Side-chain recognition between a minibinder and a HicB family protein

The surface covered by the binder belonged to a HicB family protein from Clostridia. It comprised the exposed edge of a β-strand, the face of an adjoining helix with both nonpolar and charged side chains, and a stretch of helix and loop nearer the C-terminus. The binder was a 63-residue protein with five strands and a helix. Every structure and binding effect described here was predicted by computation, and none was measured.

Target sequence: MRNVYPVYFTKTEKNILVEVPDFDILTEGRDMNEAIDMARDAIELKCISMEDDKEDIPDPSRITELDISSGTFAEEGETIVSFVDVDSAEYRRKIDTRTVRRNVALPSWLNYEAGYFAHCI

Starting binder sequence: MRLFRLEDLRDPVAVEVPGRGWVFVMPDGRVWIMEAYNPRRRHIFLTEVSPEEAERLLREFQQ

Backbone model:
Amino acid sequence: MRNVYPVYFTKTEKNILVEVPDFDILTEGRDMNEAIDMARDAIELKCISMEDDKEDIPDPSRITELDISSGTFAEEGETIVSFVDVDSAEYRRKIDTRTVRRNVALPSWLNYEAGYFAHCI
Amino acid sequence: MRLFRLEDLRDPVAVEVPGRGWVFVMPDGRVWIMEAYNPRRRHIFLTEVSPEEAERLLREFQQ
């Protein structure tokens, strides 16, 4: 699947907050380059998950259909709308999607991370 | 749902809840459920749960 989705980018003093309204996705980046990369990755990963679950991928909203002032981060700073292109078929070829789904049998690197964090309780 | 870089999770406590998957408790007390993880990019999708659901989830395996 290839498409272009509108994305809210909100600049704060520290970072750039990201919202993808068509998917109810939130993320962030330390600068605009990273914010765009995070947005693309989030949308593509969600699309793969939805395709595997046989869910319909939402069509991109038109700008005229969006209410920026009601966005999750609207009060955090100045918000602009820009567009992010996605290609879930290309993304899927680059990664093993079975390890990025809701898999409770963790890869060994995540088991190491989880073990460390669990001992901190 | 929110996508994080794994390294940006500062000192979470990760607990596996049977039948639900991995639950992350952040230092600020907010609780999240892991939806997906991309090991190549080290990006993790988390969904925040309400305080009421958080209490229920944590109670199930503490006691």
């Amino acid at each position: 699947m290839r498409n272009v989705y509108p994305v809210y980018f909100t600049k704060t003093e520290k970072n750039i907050l990201v919202e993808v309204p068509d998917f109810d996705i939130l993320t962030e980046g330390r600068d605009m380059n990273e914010a765009i990369d995070m947005a693309r990755d989030a949308i593509e990963l969600k699309c793969i998950s939805m395709e595997d679950d046989k869910e319909d991928i939402p069509d991109p909203s038109r700008i005229t259909e969006l209410d920026i002032s009601s966005g999750t981060f609207a009060e955090e700073g100045e918000t602009i709308v820009s567009f992010v292109d996605v290609d879930s078929a290309e993304y899927r070829r680059k990664i093993d999607t079975r390890t990025v789904r809701r898999n409770v049998a963790l890869p060994s690197w995540l088991n190491y991370e989880a073990g460390y964090f669990a001992h901190c309780i | 749902m929110r996508l994080f870089r794994l390294e940006d999770l500062r000192d979470p406590v990760a607990v596996e809840v049977p039948g639900r998957g991995w639950v992350f408790v952040m230092p600020d007390g907010r609780v999240w459920i892991m939806e997906a993880y991309n090991p190549r990019r080290r990006h993790i999708f988390l969904t925040e749960v309400s305080p009421e659901e958080a209490e229920r989830l944590l109670r199930e395996f503490q006691q």

In the starting model, the binder's first strand paired with the target's strand through backbone hydrogen bonds to Asp24 and Leu26. Its fifth strand lay against the target's helix, and its fourth ran beside the target loop around Val100. Each step altered the working design, meaning the best design up to that point. All edits refer to binder positions.

Step 1. Predicted binding strength for the L3K variant seemed lower than for the starting design. The binder's Leu3 had hydrogen-bonded through its backbone to target Leu26 and Thr27, while its side chain rested against Met38, Asp41 and Ala42 of the target helix. The lysine variant could not be placed reliably on the target. Burying a charge in this largely nonpolar spot probably cost more than the nearby aspartate could repay, and leucine was retained.

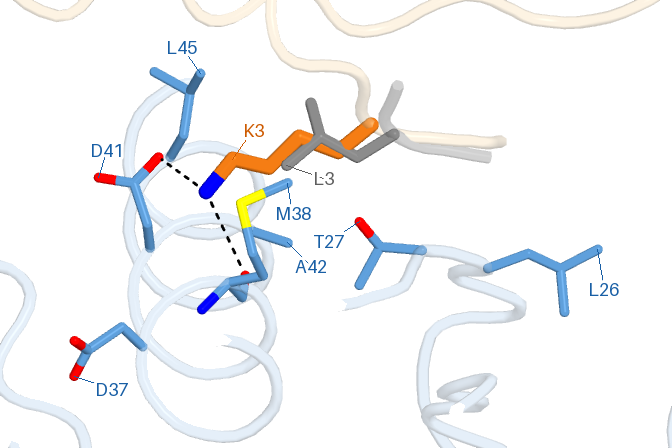
The L3K edit beside target Leu26, Thr27, Met38, Asp41 and Ala42, with the old side chain in gray, the new one in orange and the target's residues in blue. Here and below, any dashes link polar atoms that lie close in one sampled model; the text goes by what most predictions agree on, which may be fewer bonds.

Step 2. Once F45L was made, the binder was predicted to grip the target far more tightly than the working design did. Phe45, on the binder's fifth strand, had contacted target Ile25, Ala42, Leu45 and Lys46, of which leucine kept only Lys46. Elsewhere, binder Met1 now reached target Ile25 and binder Ala36 reached target Leu45, although binder Ala14 and Trp22 parted from target Ala114. The ring may have been too bulky to let its neighbours settle against the target. F45L was carried forward.

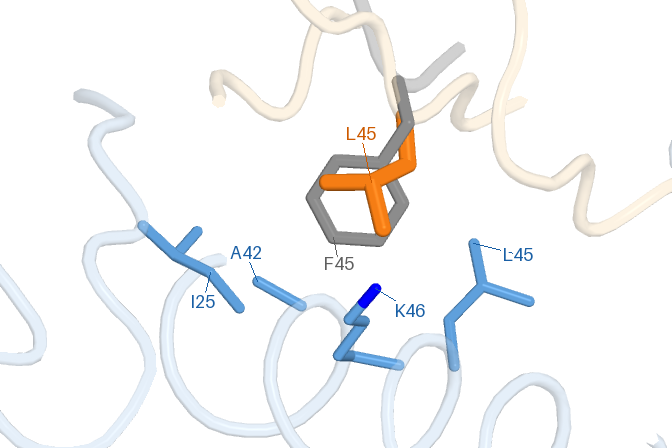
The F45L edit with target Ile25, Ala42, Leu45 and Lys46.

Step 3. Given Y37D, the variant was expected to fall far short of the working design in binding. Tyr37, on the binder's fourth strand, had only grazed target Leu45 and Val100, yet with aspartate there the model found no dependable arrangement of the complex. Such light contacts did not account for so large a loss, though a carboxylate would plausibly be ill suited to these nonpolar neighbours. The edit was dropped.

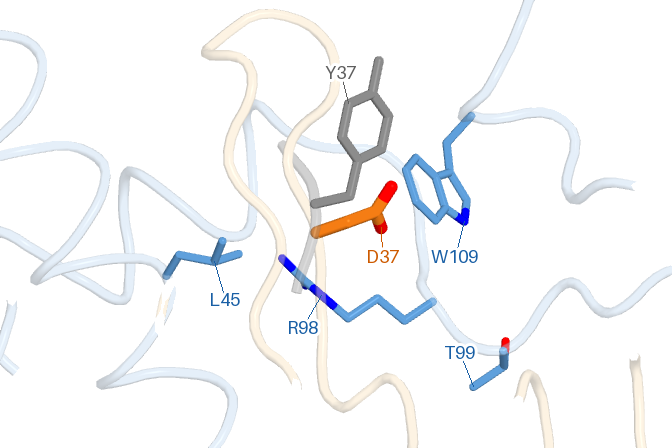
The Y37D edit with target Leu45, Arg98, Thr99 and Trp109.

Step 4. If F4L and Y37W were made together, modelled binding was likely to be comparable to that of the working design. Phe4, on the binder's first strand, had brushed target Met38, and leucine there made no lasting contact. Tryptophan at binder position 37 extended to target Leu106 and Pro107. Binder Pro39 met target Thr99, and binder Glu35 gained a hydrogen bond to target Ser49 but approached the like charge of target Asp53. Gains and costs may have cancelled, and neither edit was kept.

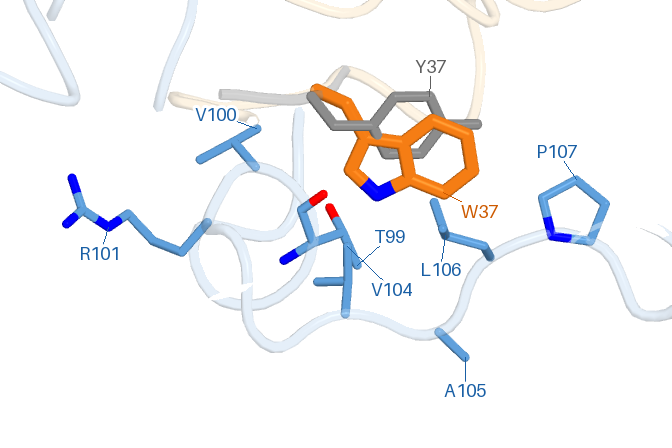
The Y37W edit with target Val100, Val104, Leu106 and Pro107.

Step 5. The model suggested that P12A left affinity for the target higher than before. Pro12, in a binder loop, had no persistent partner, and alanine only just reached target Asn111. Farther away, binder Tyr37 came to rest on target Leu106. The local contact seemed too faint to explain the gain, so removing the proline ring may instead have freed the backbone to fit the target better. P12A joined F45L in the working design.

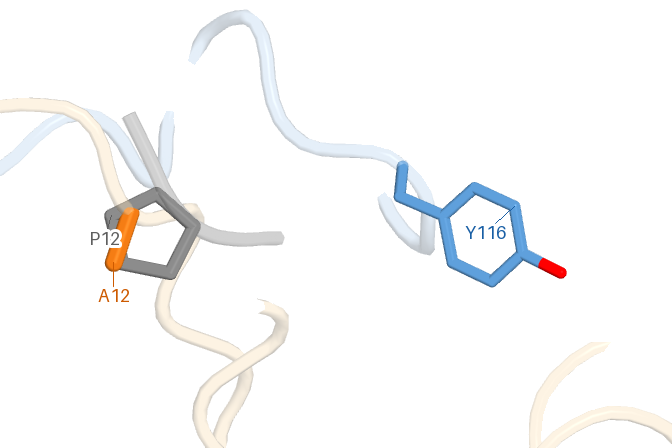
The P12A edit with target Tyr116.

Step 6. Computed binding strength for the Y37V variant appeared lower than for the working design. By this stage the binder's Tyr37 lay against target Val104 and Leu106. Valine formed a backbone hydrogen bond with target Val100 but gave up that packing. Since valine is nonpolar too, the likely shortcoming was reach: an aromatic ring could span the distance to the target loop, and a short branched side chain could not. Tyrosine stayed.

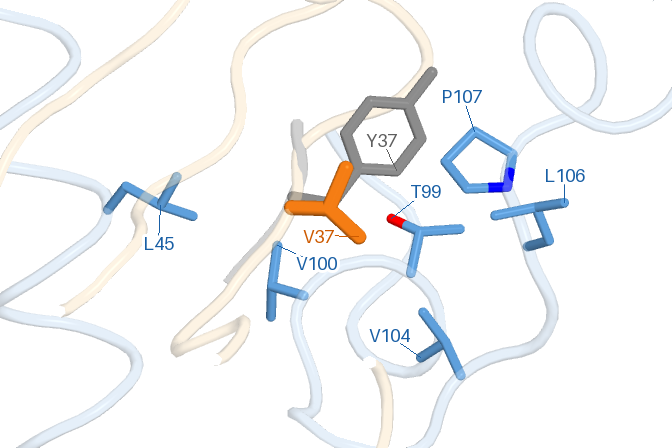
The Y37V edit with target Val100, Val104, Leu106 and Pro107.

Step 7. With R10K and Y37D in place, the binder was predicted to hold the target far more loosely. Arg10, in a binder loop, had leaned on target Trp109, whereas lysine found no regular partner. Aspartate at binder position 37 lost target Val104 and Leu106 and merely skimmed target Leu45. The binder shifted on the target, and its Glu35 formed a salt bridge with target Lys46. Step 3 suggested that Y37D could suffice for the loss, leaving the effect of R10K unresolved. Both edits were discarded.

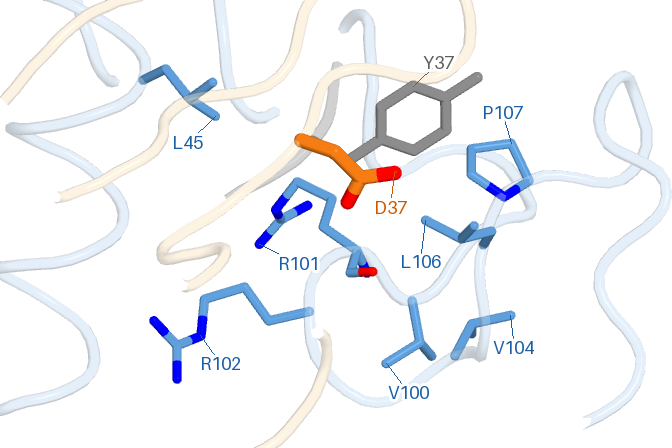
The Y37D edit with target Leu45, Val100, Val104 and Leu106.

Step 8. Given W22V, the variant was expected roughly to equal the working design in binding. Trp22, on the binder's third strand, had hydrogen-bonded to the backbone of target Val104 and covered target Leu106. Valine could not form that bond and scarcely reached the leucine. The indole's contacts apparently brought little net benefit, which showed that a visible interaction need not be an important one. The working design kept its tryptophan.

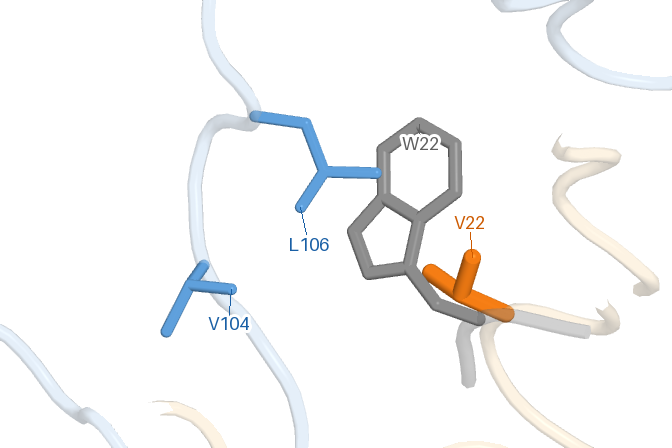
The W22V edit with target Val104 and Leu106.

Step 9. If N38F was made, binding was likely to be much poorer, according to the model. Asn38, on the binder's fourth strand, had formed hydrogen bonds with target Asp41 and Tyr91. The phenylalanine variant had no trustworthy placement on the target. A phenyl ring is larger than an amide and cannot replace its hydrogen bonds, so both crowding and unsatisfied polar partners were plausible causes. Asparagine was retained.

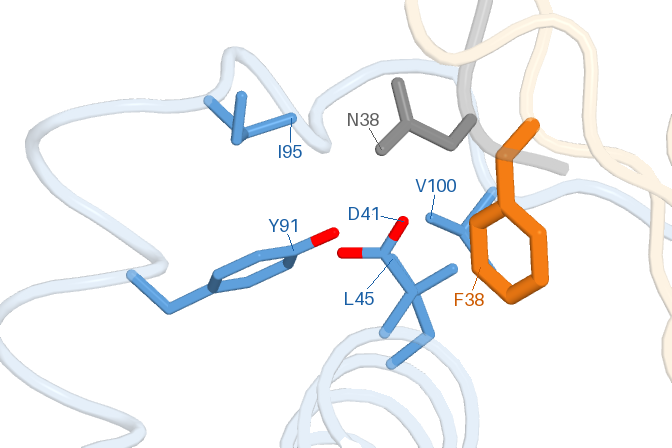
The N38F edit with target Asp41, Leu45, Tyr91 and Ile95.

Step 10. The model indicated that P39V left affinity lower than before. Pro39, in the loop after the binder's fourth strand, had sat against target Val100, and valine contacted target Thr99 instead. The exchange for a more polar partner may have mattered, as may the loss of a rigid ring that helped to orient the binder's adjacent Asn38. The edit was not adopted.

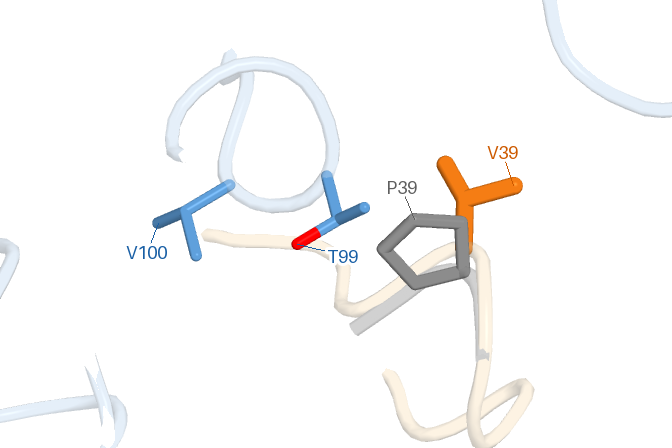
The P39V edit with target Thr99 and Val100.

Step 11. Predicted binding strength for the L9Y variant seemed far lower than for the working design. Leu9, in the loop after the binder's first strand, had made only glancing contact with target Leu110. Tyrosine held no stable contact, while binder Glu35 gained a salt bridge to target Lys46. These changes did not explain the size of the loss, although the larger ring might have disturbed the binder's own loop. Leucine remained.

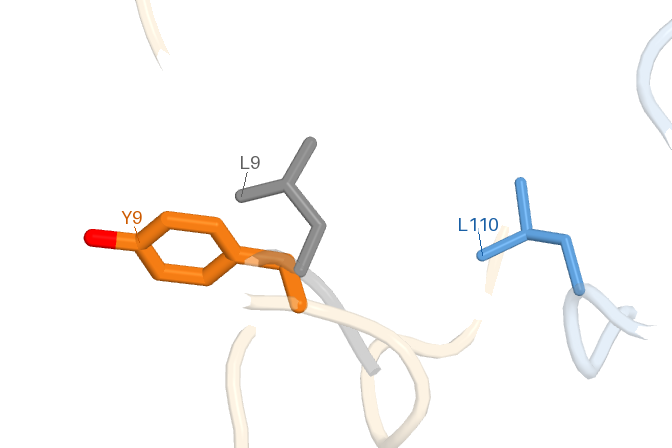
The L9Y edit with target Leu110.

Step 12. Once R2F and H43L were made, the binder was expected to grip the target more tightly. On the binder's first strand, Arg2 had lain over target Leu26, and phenylalanine covered target Thr27 as well. On its fifth strand, leucine preserved the packing of His43 against target Met38 and Asp41 but gave up the hydrogen bond to that aspartate. Added nonpolar contact probably outweighed the lost bond, though neither edit could be credited alone. Both entered the working design.

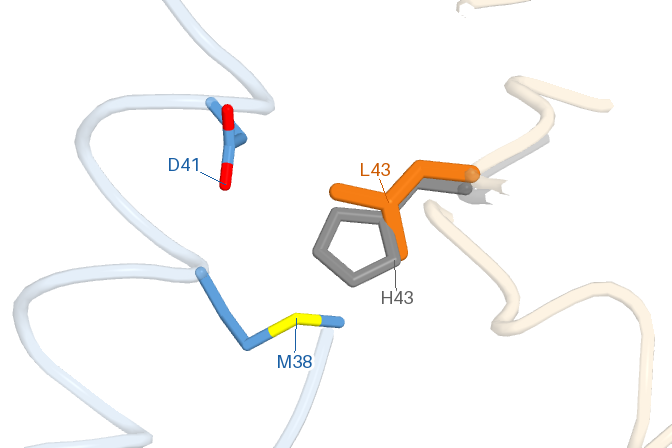
The H43L edit with target Met38 and Asp41.

Step 13. Given N38F in this new background, the variant was predicted to fall far short of the working design in binding. The binder's Asn38 had fitted against target Leu45 and Ile95 while hydrogen-bonding to target Tyr91, and phenylalanine kept only the leucine contact. Binder Arg41 took up a hydrogen bond to Tyr91, among other gains, but binder Met1 lost target Asp24 and Ile25, and binder Val13 lost target Phe117. The ring appeared to unsettle even distant parts of the interface, and it was again rejected.

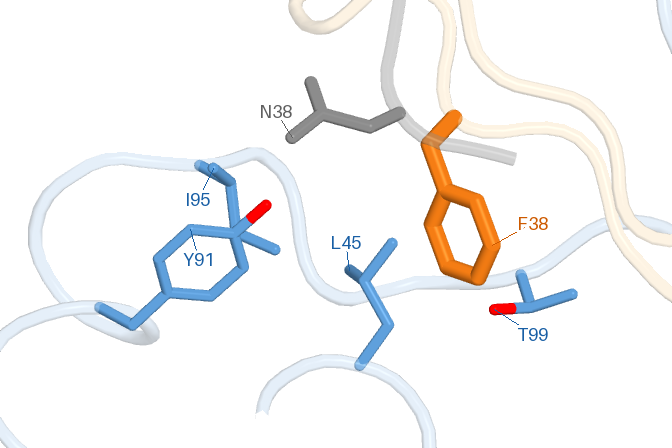
The N38F edit with target Leu45, Tyr91, Ile95 and Thr99.

Step 14. If R5H and L9Y were made together, computed binding was likely to be poorer. Arg5, on the binder's first strand, had formed salt bridges with target Glu28 and Glu34. Histidine, shorter and mostly uncharged, retained only the contact with target Met38. Tyrosine at binder position 9 brushed target Leu110 but no longer Trp109, while binder Arg10 and Ala12 gained backbone hydrogen bonds to target Asn111. The lost salt bridges were a plausible cost, but L9Y had fared badly by itself, so the effects could not be separated. Neither edit was kept.

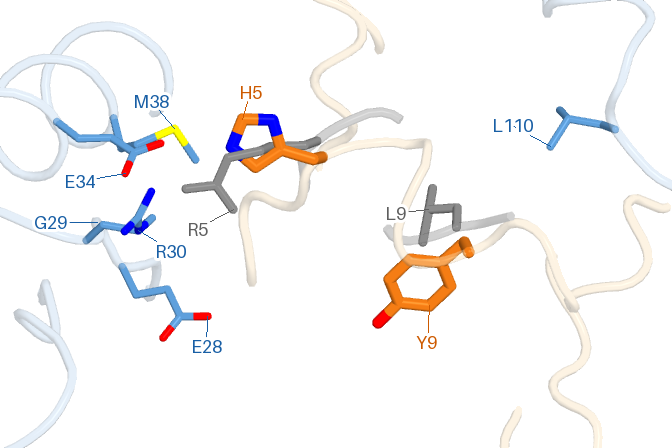
The R5H and L9Y edits with target Glu28, Arg30, Glu34, Met38 and Leu110.

Step 15. The model suggested that A36T left affinity about where it was. Ala36, on the binder's fourth strand, had nestled against target Leu45 and Val100, and threonine exchanged the latter for target Ser49. The binder moved, bringing its Tyr37 onto target Trp109 while its Leu6 and Arg10 left target Pro107 and Trp109, respectively. The interface seemed to absorb the extra bulk by trading contacts of similar worth. Alanine stayed.

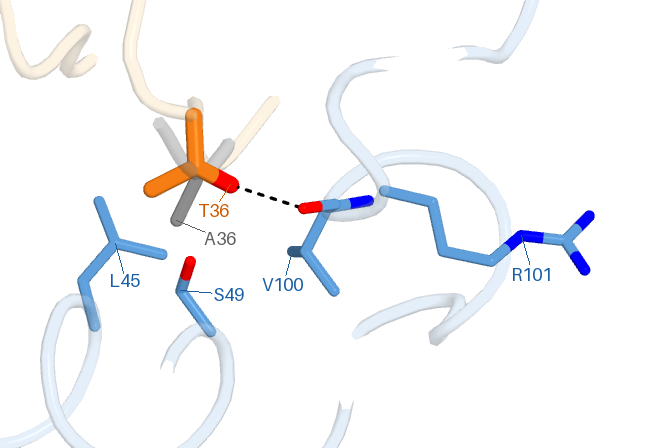
The A36T edit with target Leu45, Ser49 and Val100.

Step 16. Predicted binding strength for the E60S variant seemed level with that of the working design. Position 60 lay in the binder's helix, where neither glutamate nor serine made sustained contact with the target. Removing a charge outside the interface presumably changed little, and the edit was not carried forward.

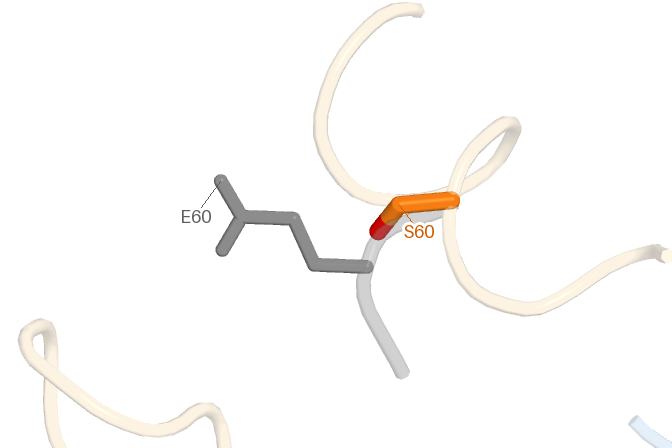
The E60S edit, with no target residue near enough to be drawn.

The best design overall was the one reached in step 12, which carried R2F, P12A, H43L and F45L. It was predicted to bind far better than the starting design, and its interface was modelled with confidence.

Final binder sequence: MFLFRLEDLRDAVAVEVPGRGWVFVMPDGRVWIMEAYNPRRRLILLTEVSPEEAERLLREFQQ

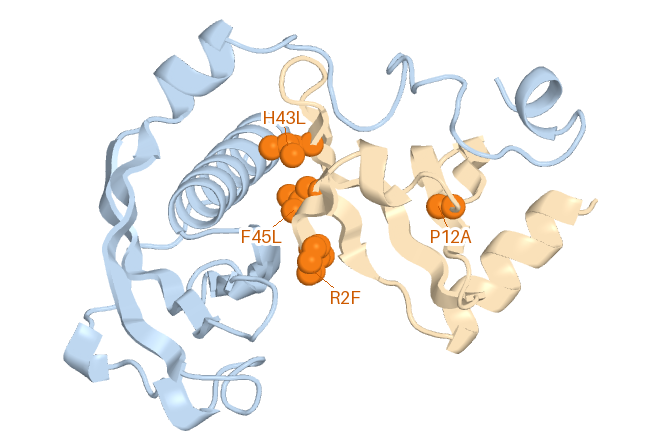
The whole final complex, with the target in pale blue, the binder in pale orange and the side chains that differ from the start as orange spheres.

The predictions favored a binder whose first strand paired with the target's strand edge and which set medium-sized nonpolar side chains against the target's helix. Leucine suited binder positions 3 and 45, and Leu43 was favored in combination with Phe2. Polar groups complemented this core, with binder Asn38 hydrogen-bonded to target Tyr91 and binder Arg5 paired with target Glu28 and Glu34, although the arginine's contribution was never isolated. Facing the nonpolar target loop around Val104 and Leu106, binder position 37 did best with a large aromatic side chain. In the binder's own loops, the preferred residues were Leu9, Ala12 and Pro39.

The predictions disfavored lysine at binder position 3, aspartate or valine at 37, valine at 39, tyrosine at 9, and phenylalanine at 38 or 45. The edits tried at positions 22, 36 and 60 made little difference. On this surface the model rewarded bulk selectively, preferring a ring where the target loop had to be reached and a smaller side chain where the binder lay close against the target helix.